# Exploring a minibinder for a Clostridium recombinase domain

The target is a resolvase/invertase-type recombinase catalytic domain-containing protein from Clostridium.

Target sequence: MININGKISIYIRKENKLENLKTGYGRLQWLKYELEDNKETVNIFVDEYKKCSKMIELIKEIKEGSIDNLLIWSIDDIDKDYVAELANVITKYEIPIISFCESSSWINHVINESIKVA

Starting minibinder sequence: GRKERLEKKKEIIKKMKKLVENMPAASKLLQDAIEFIEKKIEEEEDEEDEEEVEEMLVDLYYAVKPRGEMPEYRKFPEEFYKLMEKLLQ

The two are predicted to dock like this:
Amino acid sequence: MININGKISIYIRKENKLENLKTGYGRLQWLKYELEDNKETVNIFVDEYKKCSKMIELIKEIKEGSIDNLLIWSIDDIDKDYVAELANVITKYEIPIISFCESSSWINHVINESIKVA
Amino acid sequence: GRKERLEKKKEIIKKMKKLVENMPAASKLLQDAIEFIEKKIEEEEDEEDEEEVEEMLVDLYYAVKPRGEMPEYRKFPEEFYKLMEKLLQ
């Protein structure tokens, strides 16, 4: 896993319209707990159930150079329609991706399989 | 009614707590979450309290849901997930 020297950005998408994420034991709170010992500023992108507007914004900010590292809960949070595009931009701009649920080898395997050759 | 649903929730959460206590890989965070939710269920008095509990249960469900390569503490028996689903009914 690449050492994280910059800011960490979080992307997460609600998996059910009733999911809050922010109760004391919701997925977003678990991610924040994992970052408590890190000294960085965190940008948090939260999509509502079945929405992708924050994924679109994340991709834009990656292209603008505003993102140093990406933390996700699971590859399942990334809409299938955006997996290839996200994989290409994080690879092009050299953005490390860390998953809470998947190992580094697995998430990087998924990213590499999703990359479109230019 | 709400009182019947409350008694079911009390029964189910106790079973879940017992399952987690018997698992060597159960995290302290998960055990604390179940205990906190159990206390909230015991304190439930009206539909607003019931809604608050439901939000916590939905959030916990997706936090423990099996997916990809889960951390070691996620090794729960199928019964645990069935109990979670019953609580959300």
């Amino acid at each position: 896993m690449i050492n994280i020297n910059g800011k960490i950005s979080i992307y997460i998408r609600k998996e059910n319209k009733l999911e809050n994420l922010k109760t004391g034991y919701g997925r977003l709170q678990w991610l924040k707990y994992e970052l408590e010992d890190n000294k960085e500023t965190v940008n948090i992108f939260v999509d509502e159930y079945k929405k992708c507007s924050k994924m679109i914004e994340l991709i834009k900010e990656i292209k603008e150079g505003s993102i140093d590292n990406l933390l996700i809960w699971s590859i399942d949070d990334i809409d299938k329609d955006y997996v290839a595009e996200l994989a290409n931009v994080i690879t092009k701009y050299e953005i490390p991706i860390i998953s809470f649920c998947e190992s580094s080898s697995w998430i990087n395997h998924v990213i590499n399989e999703s990359i479109k050759v230019a | 009614g709400r009182k019947e649903r409350l008694e079911k929730k009390k029964e189910i959460i106790k079973k879940m707590k017992k399952l987690v206590e018997n698992m060597p890989a159960a995290s302290k965070l998960l055990q604390d979450a179940i205990e906190f939710i159990e206390k909230k269920i015991e304190e439930e008095e009206d539909e607003e309290d019931e809604e608050e509990v439901e939000e916590m249960l939905v959030d916990l469900y997706y936090a423990v849901k099996p997916r990809g390569e889960m951390p070691e503490y996620r090794k729960f028996p199928e019964e645990f997930y069935k109990l979670m689903e019953k609580l959300l009914q």

Every structure and binding outcome described here is a computational prediction, not a measurement.

## 1. E55→D, K65→M and E69→A

In the starting binder, E55 on helix 3 grazes target N20 and T23. In the following loop, K65 forms a salt bridge with target E15, and E69 hydrogen-bonds to target S103.

With all three mutations, predicted affinity is essentially unchanged, and the starting design remains the current lead. D55 and M65 only brush target T23 and E15, respectively, while A69 rests on target W106 and binder M70 meets target C101. The lost polar contacts may be dispensable, or the new packing may offset them.

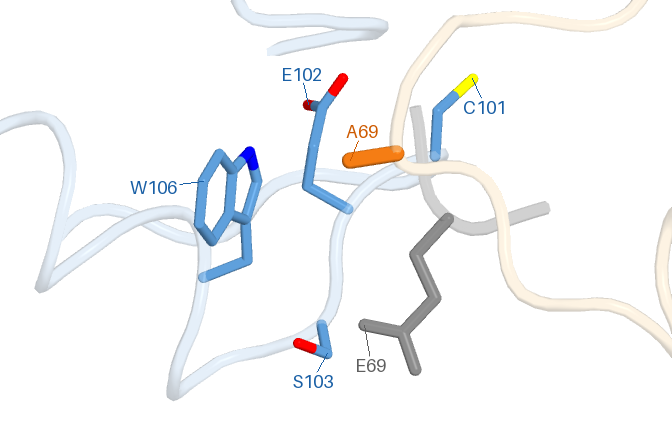
E69→A near target C101, E102, S103 and W106, with the old side chain in gray, the new one in orange and target residues in blue. Here and below, any dashes link polar atoms that lie close in one sampled model; a bond that most other predictions lack is treated as absent in the text.

## 2. Y62→K

Binder Y62, on helix 3, lies against target E15, N16 and E19 and hydrogen-bonds to N16.

Predicted affinity falls sharply, and the mutant is dropped. It has no reliable docked arrangement to inspect. Lysine might seem a good partner for two glutamates, but a flexible chain probably cannot replace the tyrosine's broad ring and well-placed hydroxyl.

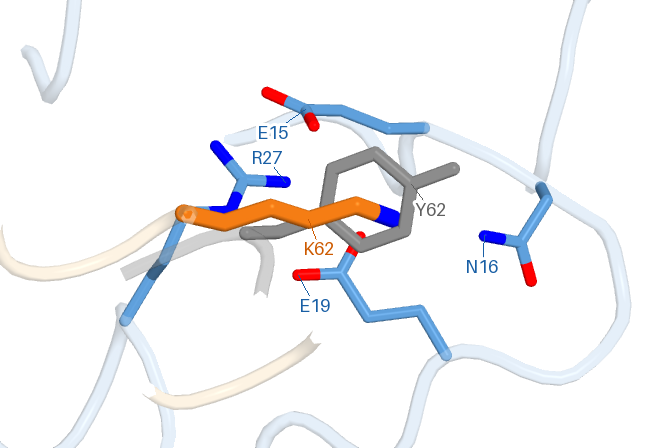
Y62→K beside target E15, N16, E19 and R27.

## 3. K28→R

Binder K28 sits on helix 2 and makes no lasting contact with the target.

Arginine here is predicted to boost binding, and the mutant becomes the current lead. R28 lies against target Y33 and forms a salt bridge with target E36. The pose adjusts, bringing binder A25 onto target Y33 and E34, and binder A26 onto target W30. Arginine keeps lysine's charge, but its longer reach and flat guanidinium group likely suit an aromatic ring beside an acid.

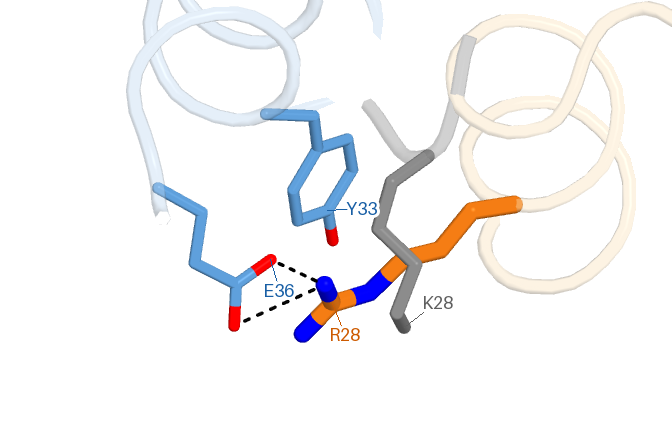
K28→R with target Y33 and E36, the old binder overlaid on the new pose.

## 4. F36→L, E69→F and P71→T

In the current lead, F36 on helix 2 touches target Y25, while loop residues E69 and P71 rest on target W106 and E102, respectively.

The combination is predicted to diminish binding greatly and is set aside. L36 and F69 keep their partners, but T71 only skims target C101 and S103, and binder A25 and A26 lose their recent contacts. A smaller side chain at 36 or a loop loosened by losing proline could be responsible, though no single mutation can be blamed.

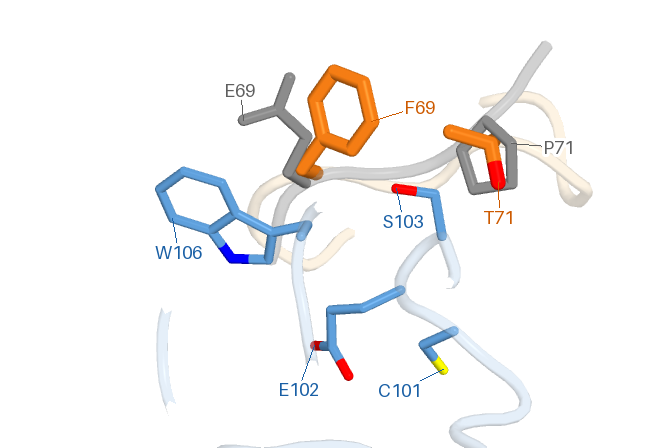
E69→F and P71→T near target C101, E102, S103 and W106.

## 5. R28→S

This mutation replaces the binder arginine that touches target Y33 and pairs with target E36.

Predicted affinity falls, so R28 stays. Serine makes no stable contact, and binder A25 and A26 again lose their hold on the target helix. With neither lysine nor serine engaging the target, arginine's shape and charge together appear to secure this end of the interface.

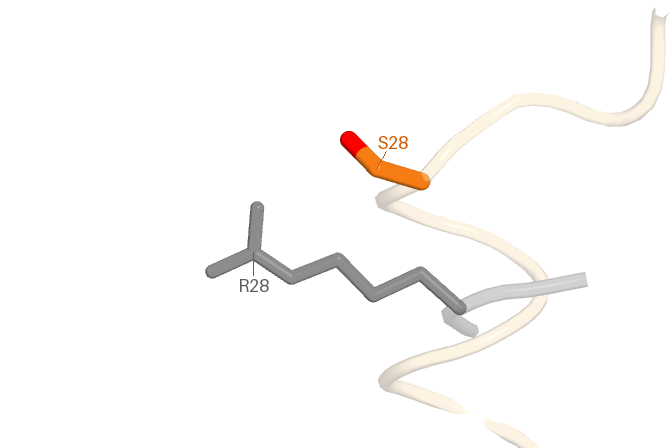
R28→S, the old binder overlaid on the new pose, with no target residue near enough to draw.

## 6. A25→I, A63→W and E69→V

Binder A25 contacts target Y33 and E34, A63 on helix 3 nestles against target G26, R27 and W30, and E69 touches target W106.

A steep drop in predicted affinity follows, and the current lead is retained. V69 still meets W106, and W63 reaches target W30 and W73, but I25 makes no lasting contact and binder R28 loses both partners. Tryptophan in alanine's snug space may force the helices out of position, although this mutant cannot separate the three effects.

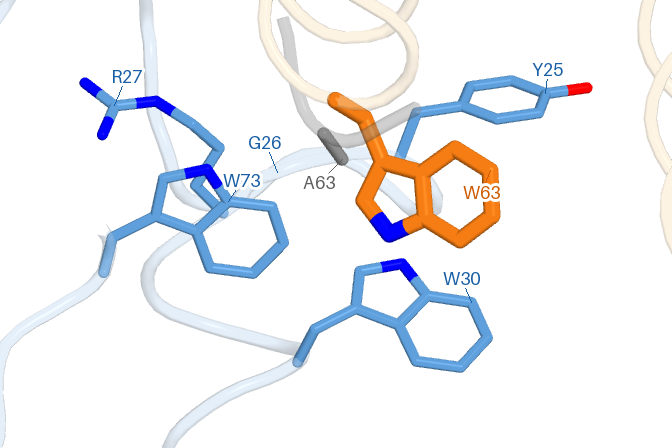
A63→W among target Y25, G26, R27, W30 and W73.

## 7. D59→M

Binder D59, on helix 3, hydrogen-bonds to target T23 and to the backbone of target N20 and L21. It also sits near the like charge of target E19.

Methionine is predicted to diminish binding severely and is not kept. The binder docks differently, with M59 against target W30, W73 and F100. A long, nonpolar side chain probably fits the polar loop poorly and favors the aromatic patch instead.

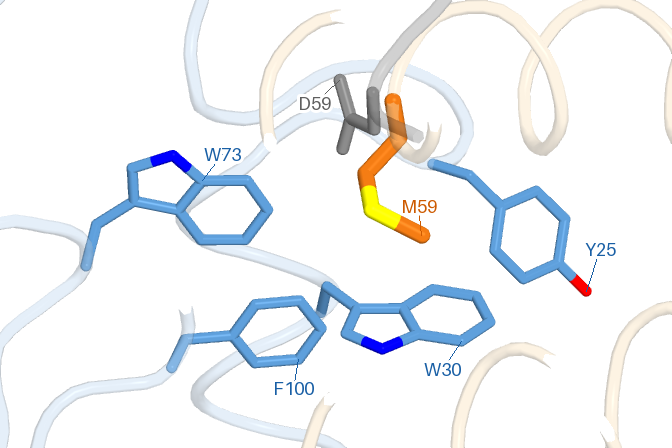
D59→M with target Y25, W30, W73 and F100, the old binder overlaid on the new pose.

## 8. E35→D, Y73→K and Y81→H

None of these binder residues consistently touches the target: E35 is on helix 2, Y73 in the loop after helix 3, and Y81 on helix 4.

Predicted affinity rises, and all three mutations enter the current lead. D35 and H81 remain out of contact. K73, however, lies along target F100 through S103, hydrogen-bonds to the backbone of S99, F100 and E102, and pairs backbone to backbone with C101. Binder R67 also gains a salt bridge with target D76. Lysine's amino group suits exposed backbone carbonyls, making K73 a plausible contributor, but it is not tested alone.

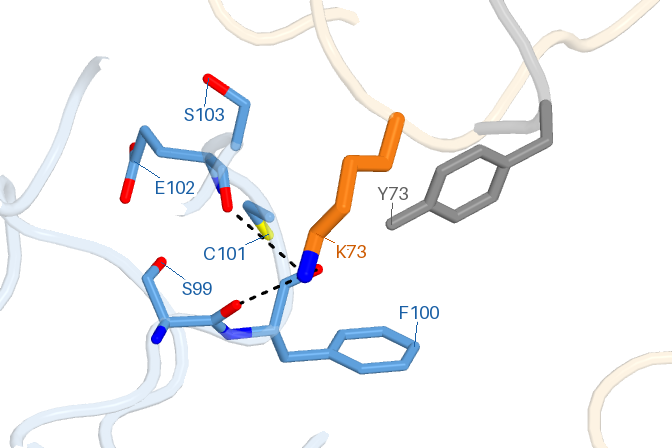
Y73→K along target S99 through S103, the old binder overlaid on the new pose.

## 9. R74→Y

Binder R74, next along the loop, lies against target W30, W73 and F100.

Tyrosine lowers predicted affinity, so arginine is retained. Y74 touches only F100, and binder R67 loses its bridge to target D76. An aromatic patch need not prefer another ring: arginine's flexible reach and capacity for cation–π interactions may serve it better.

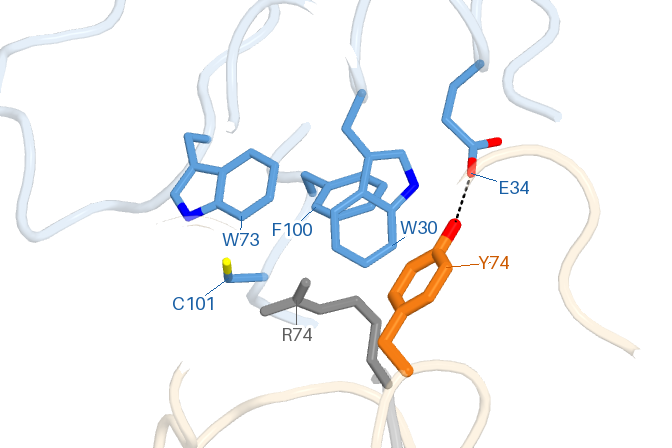
R74→Y near target W30, E34, W73, F100 and C101.

## 10. M56→R

Binder M56, on helix 3, rests against target Y25.

This mutation is predicted to diminish binding and is left behind. R56 still touches Y25, but binder R67 loses target D76 and binder K73 no longer lies against target F100. The local contacts do not explain the decline, though a charge may be harder to shelter here than methionine.

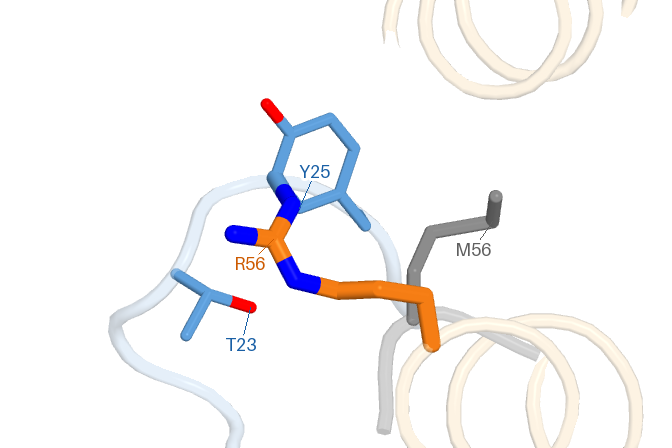
M56→R beside target T23 and Y25.

## 11. L29→M

Binder L29, on helix 2, fits against target Y25, Q29 and W30.

Predicted affinity falls with this conservative swap, and the current lead stands. M29 keeps W30 and meets target G26, but gives up Y25 and Q29. Leucine's branched shape probably fills this space better than an unbranched chain.

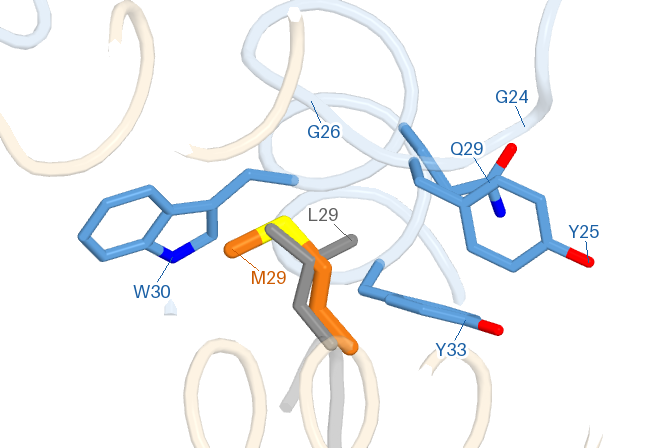
L29→M among target Y25, G26, Q29, W30 and Y33.

## 12. M84→A

Binder M84 lies on helix 4, with no persistent target contact.

The mutation is predicted to boost binding and joins the current lead. A84 does not touch the target either, yet binder A25 and L29 gain target Y33, while binder M23 and A25 leave target W30. The effect seems indirect, perhaps through repacking of the binder's helices.

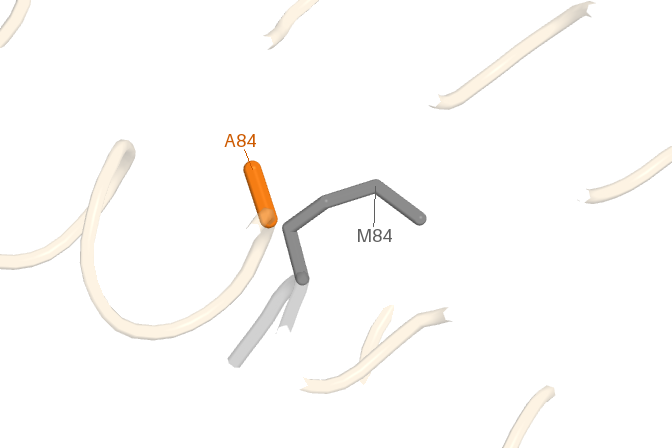
M84→A, with no target residue near enough to draw.

## 13. D59→P

Binder D59 still hydrogen-bonds to target N20, L21 and T23, close to the negative charge of target E19.

Predicted affinity holds about level, and D59 stays. P59 only grazes the target loop, and binder E55 loses its hydrogen bond to N20. Aspartate's hydrogen bonds therefore seem replaceable, perhaps because removing the charge repulsion compensates. Unlike methionine, proline may be compact enough to fit this site.

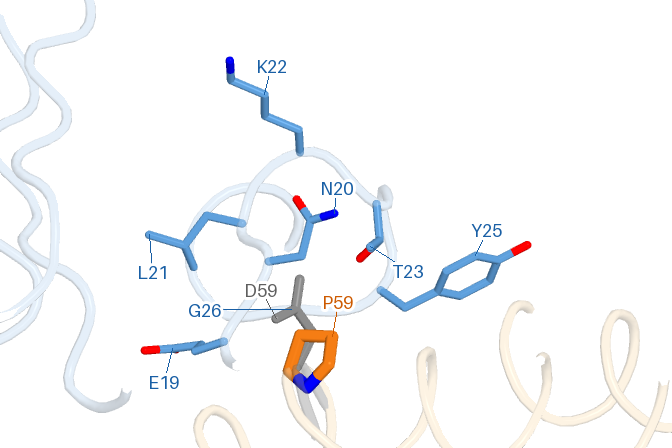
D59→P beside target E19 through T23, Y25 and G26.

## 14. L60→K

Binder L60, on helix 3, forms a backbone-to-backbone hydrogen bond with target Y25.

Predicted affinity plunges, and the mutant is discarded. No dependable pose emerges. Lysine could make the same backbone bond, so that contact does not explain the loss; the charge may instead disturb hydrophobic packing that positions the helix.

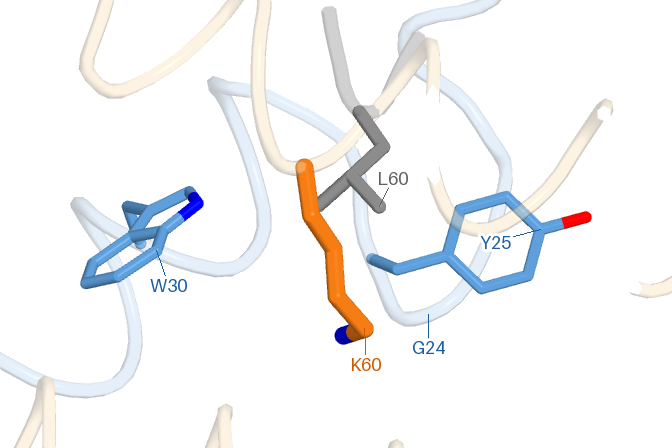
L60→K near target G24, Y25 and W30.

## 15. E55→Y

In the current lead, binder E55 lies against target N20 and T23 and hydrogen-bonds to N20.

Tyrosine is predicted to diminish binding substantially, so E55 remains. Y55 merely brushes target L18 and T23, and hydrogen bonds from binder L60 to target Y25 and from binder K73 to target E102 disappear. Since aspartate is tolerated in the first mutant, this site may favor an acidic side chain over a bulky ring.

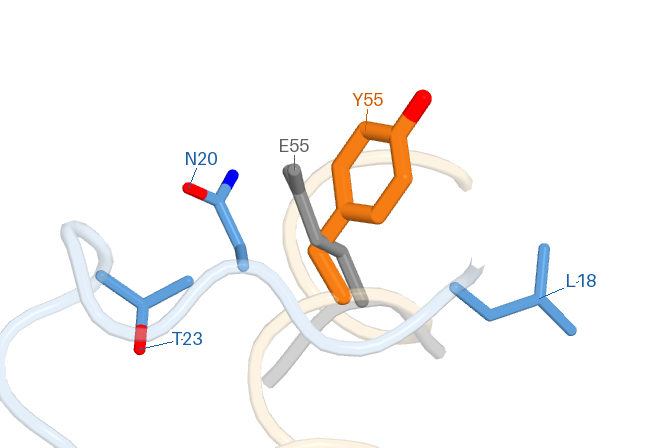
E55→Y near target L18, N20 and T23.

## 16. A25→M

Binder A25, on helix 2, contacts target Y33 and E34.

Predicted affinity scarcely moves, and alanine is kept. M25 touches the same partners, while binder V58 gains target E19. There seems to be room for a longer chain here, with little reward for it.

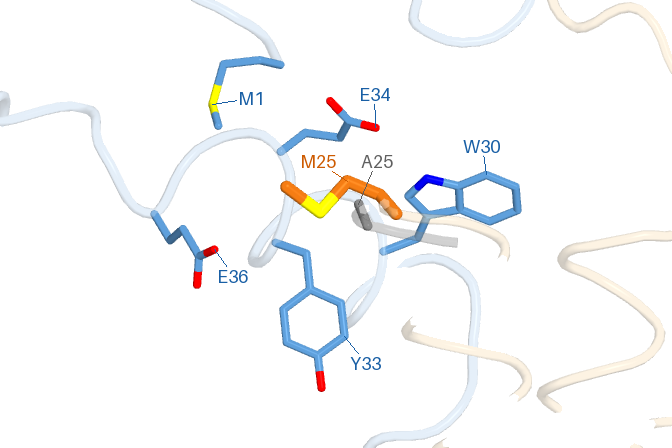
A25→M near target M1, W30, Y33, E34 and E36.

## What this target wants from a binder

The best design is mutant 12, carrying K28→R, E35→D, Y73→K, Y81→H and M84→A. Its predicted affinity is far above that of the starting design, and its interface is modelled with confidence.

Final sequence: GRKERLEKKKEIIKKMKKLVENMPAASRLLQDAIDFIEKKIEEEEDEEDEEEVEEMLVDLYYAVKPRGEMPEKRKFPEEFHKLAEKLLQ

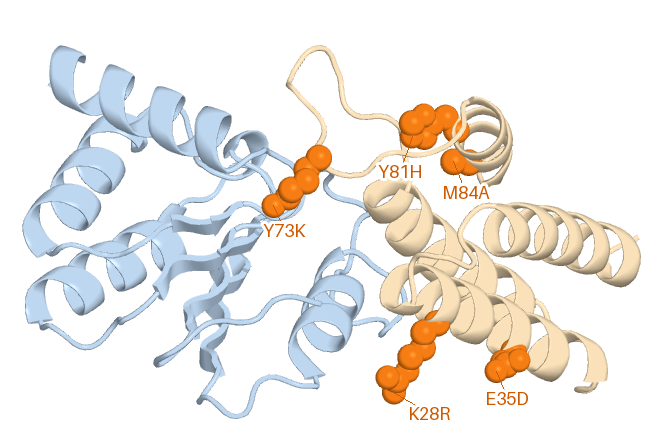
The final complex, with the target in pale blue, the binder in pale orange and side chains that differ from the start as orange spheres.

On binder helix 2, the predictions favor arginine at 28 for target Y33 and E36, and a branched leucine at 29 against target Y25, Q29, W30 and Y33. On helix 3, they favor an acid at 55 near target N20, a compact residue at 59, hydrophobic residues at 56 and 60, and tyrosine at 62 against target E15, N16 and E19. Alanine at 63 appears to fit well, though the evidence comes only from a combined mutant.

In the binder loop, the favored design has R74 on target W30, W73 and F100, K73 along the backbone of target S99 to E102, and R67 bridging target E15 and D76. Away from the interface, alanine is preferred to methionine at 84.

The predictions argue most strongly against lysine at binder positions 60 or 62, methionine at 59 and tyrosine at 55, and more moderately against serine at 28, methionine at 29, arginine at 56 and tyrosine at 74.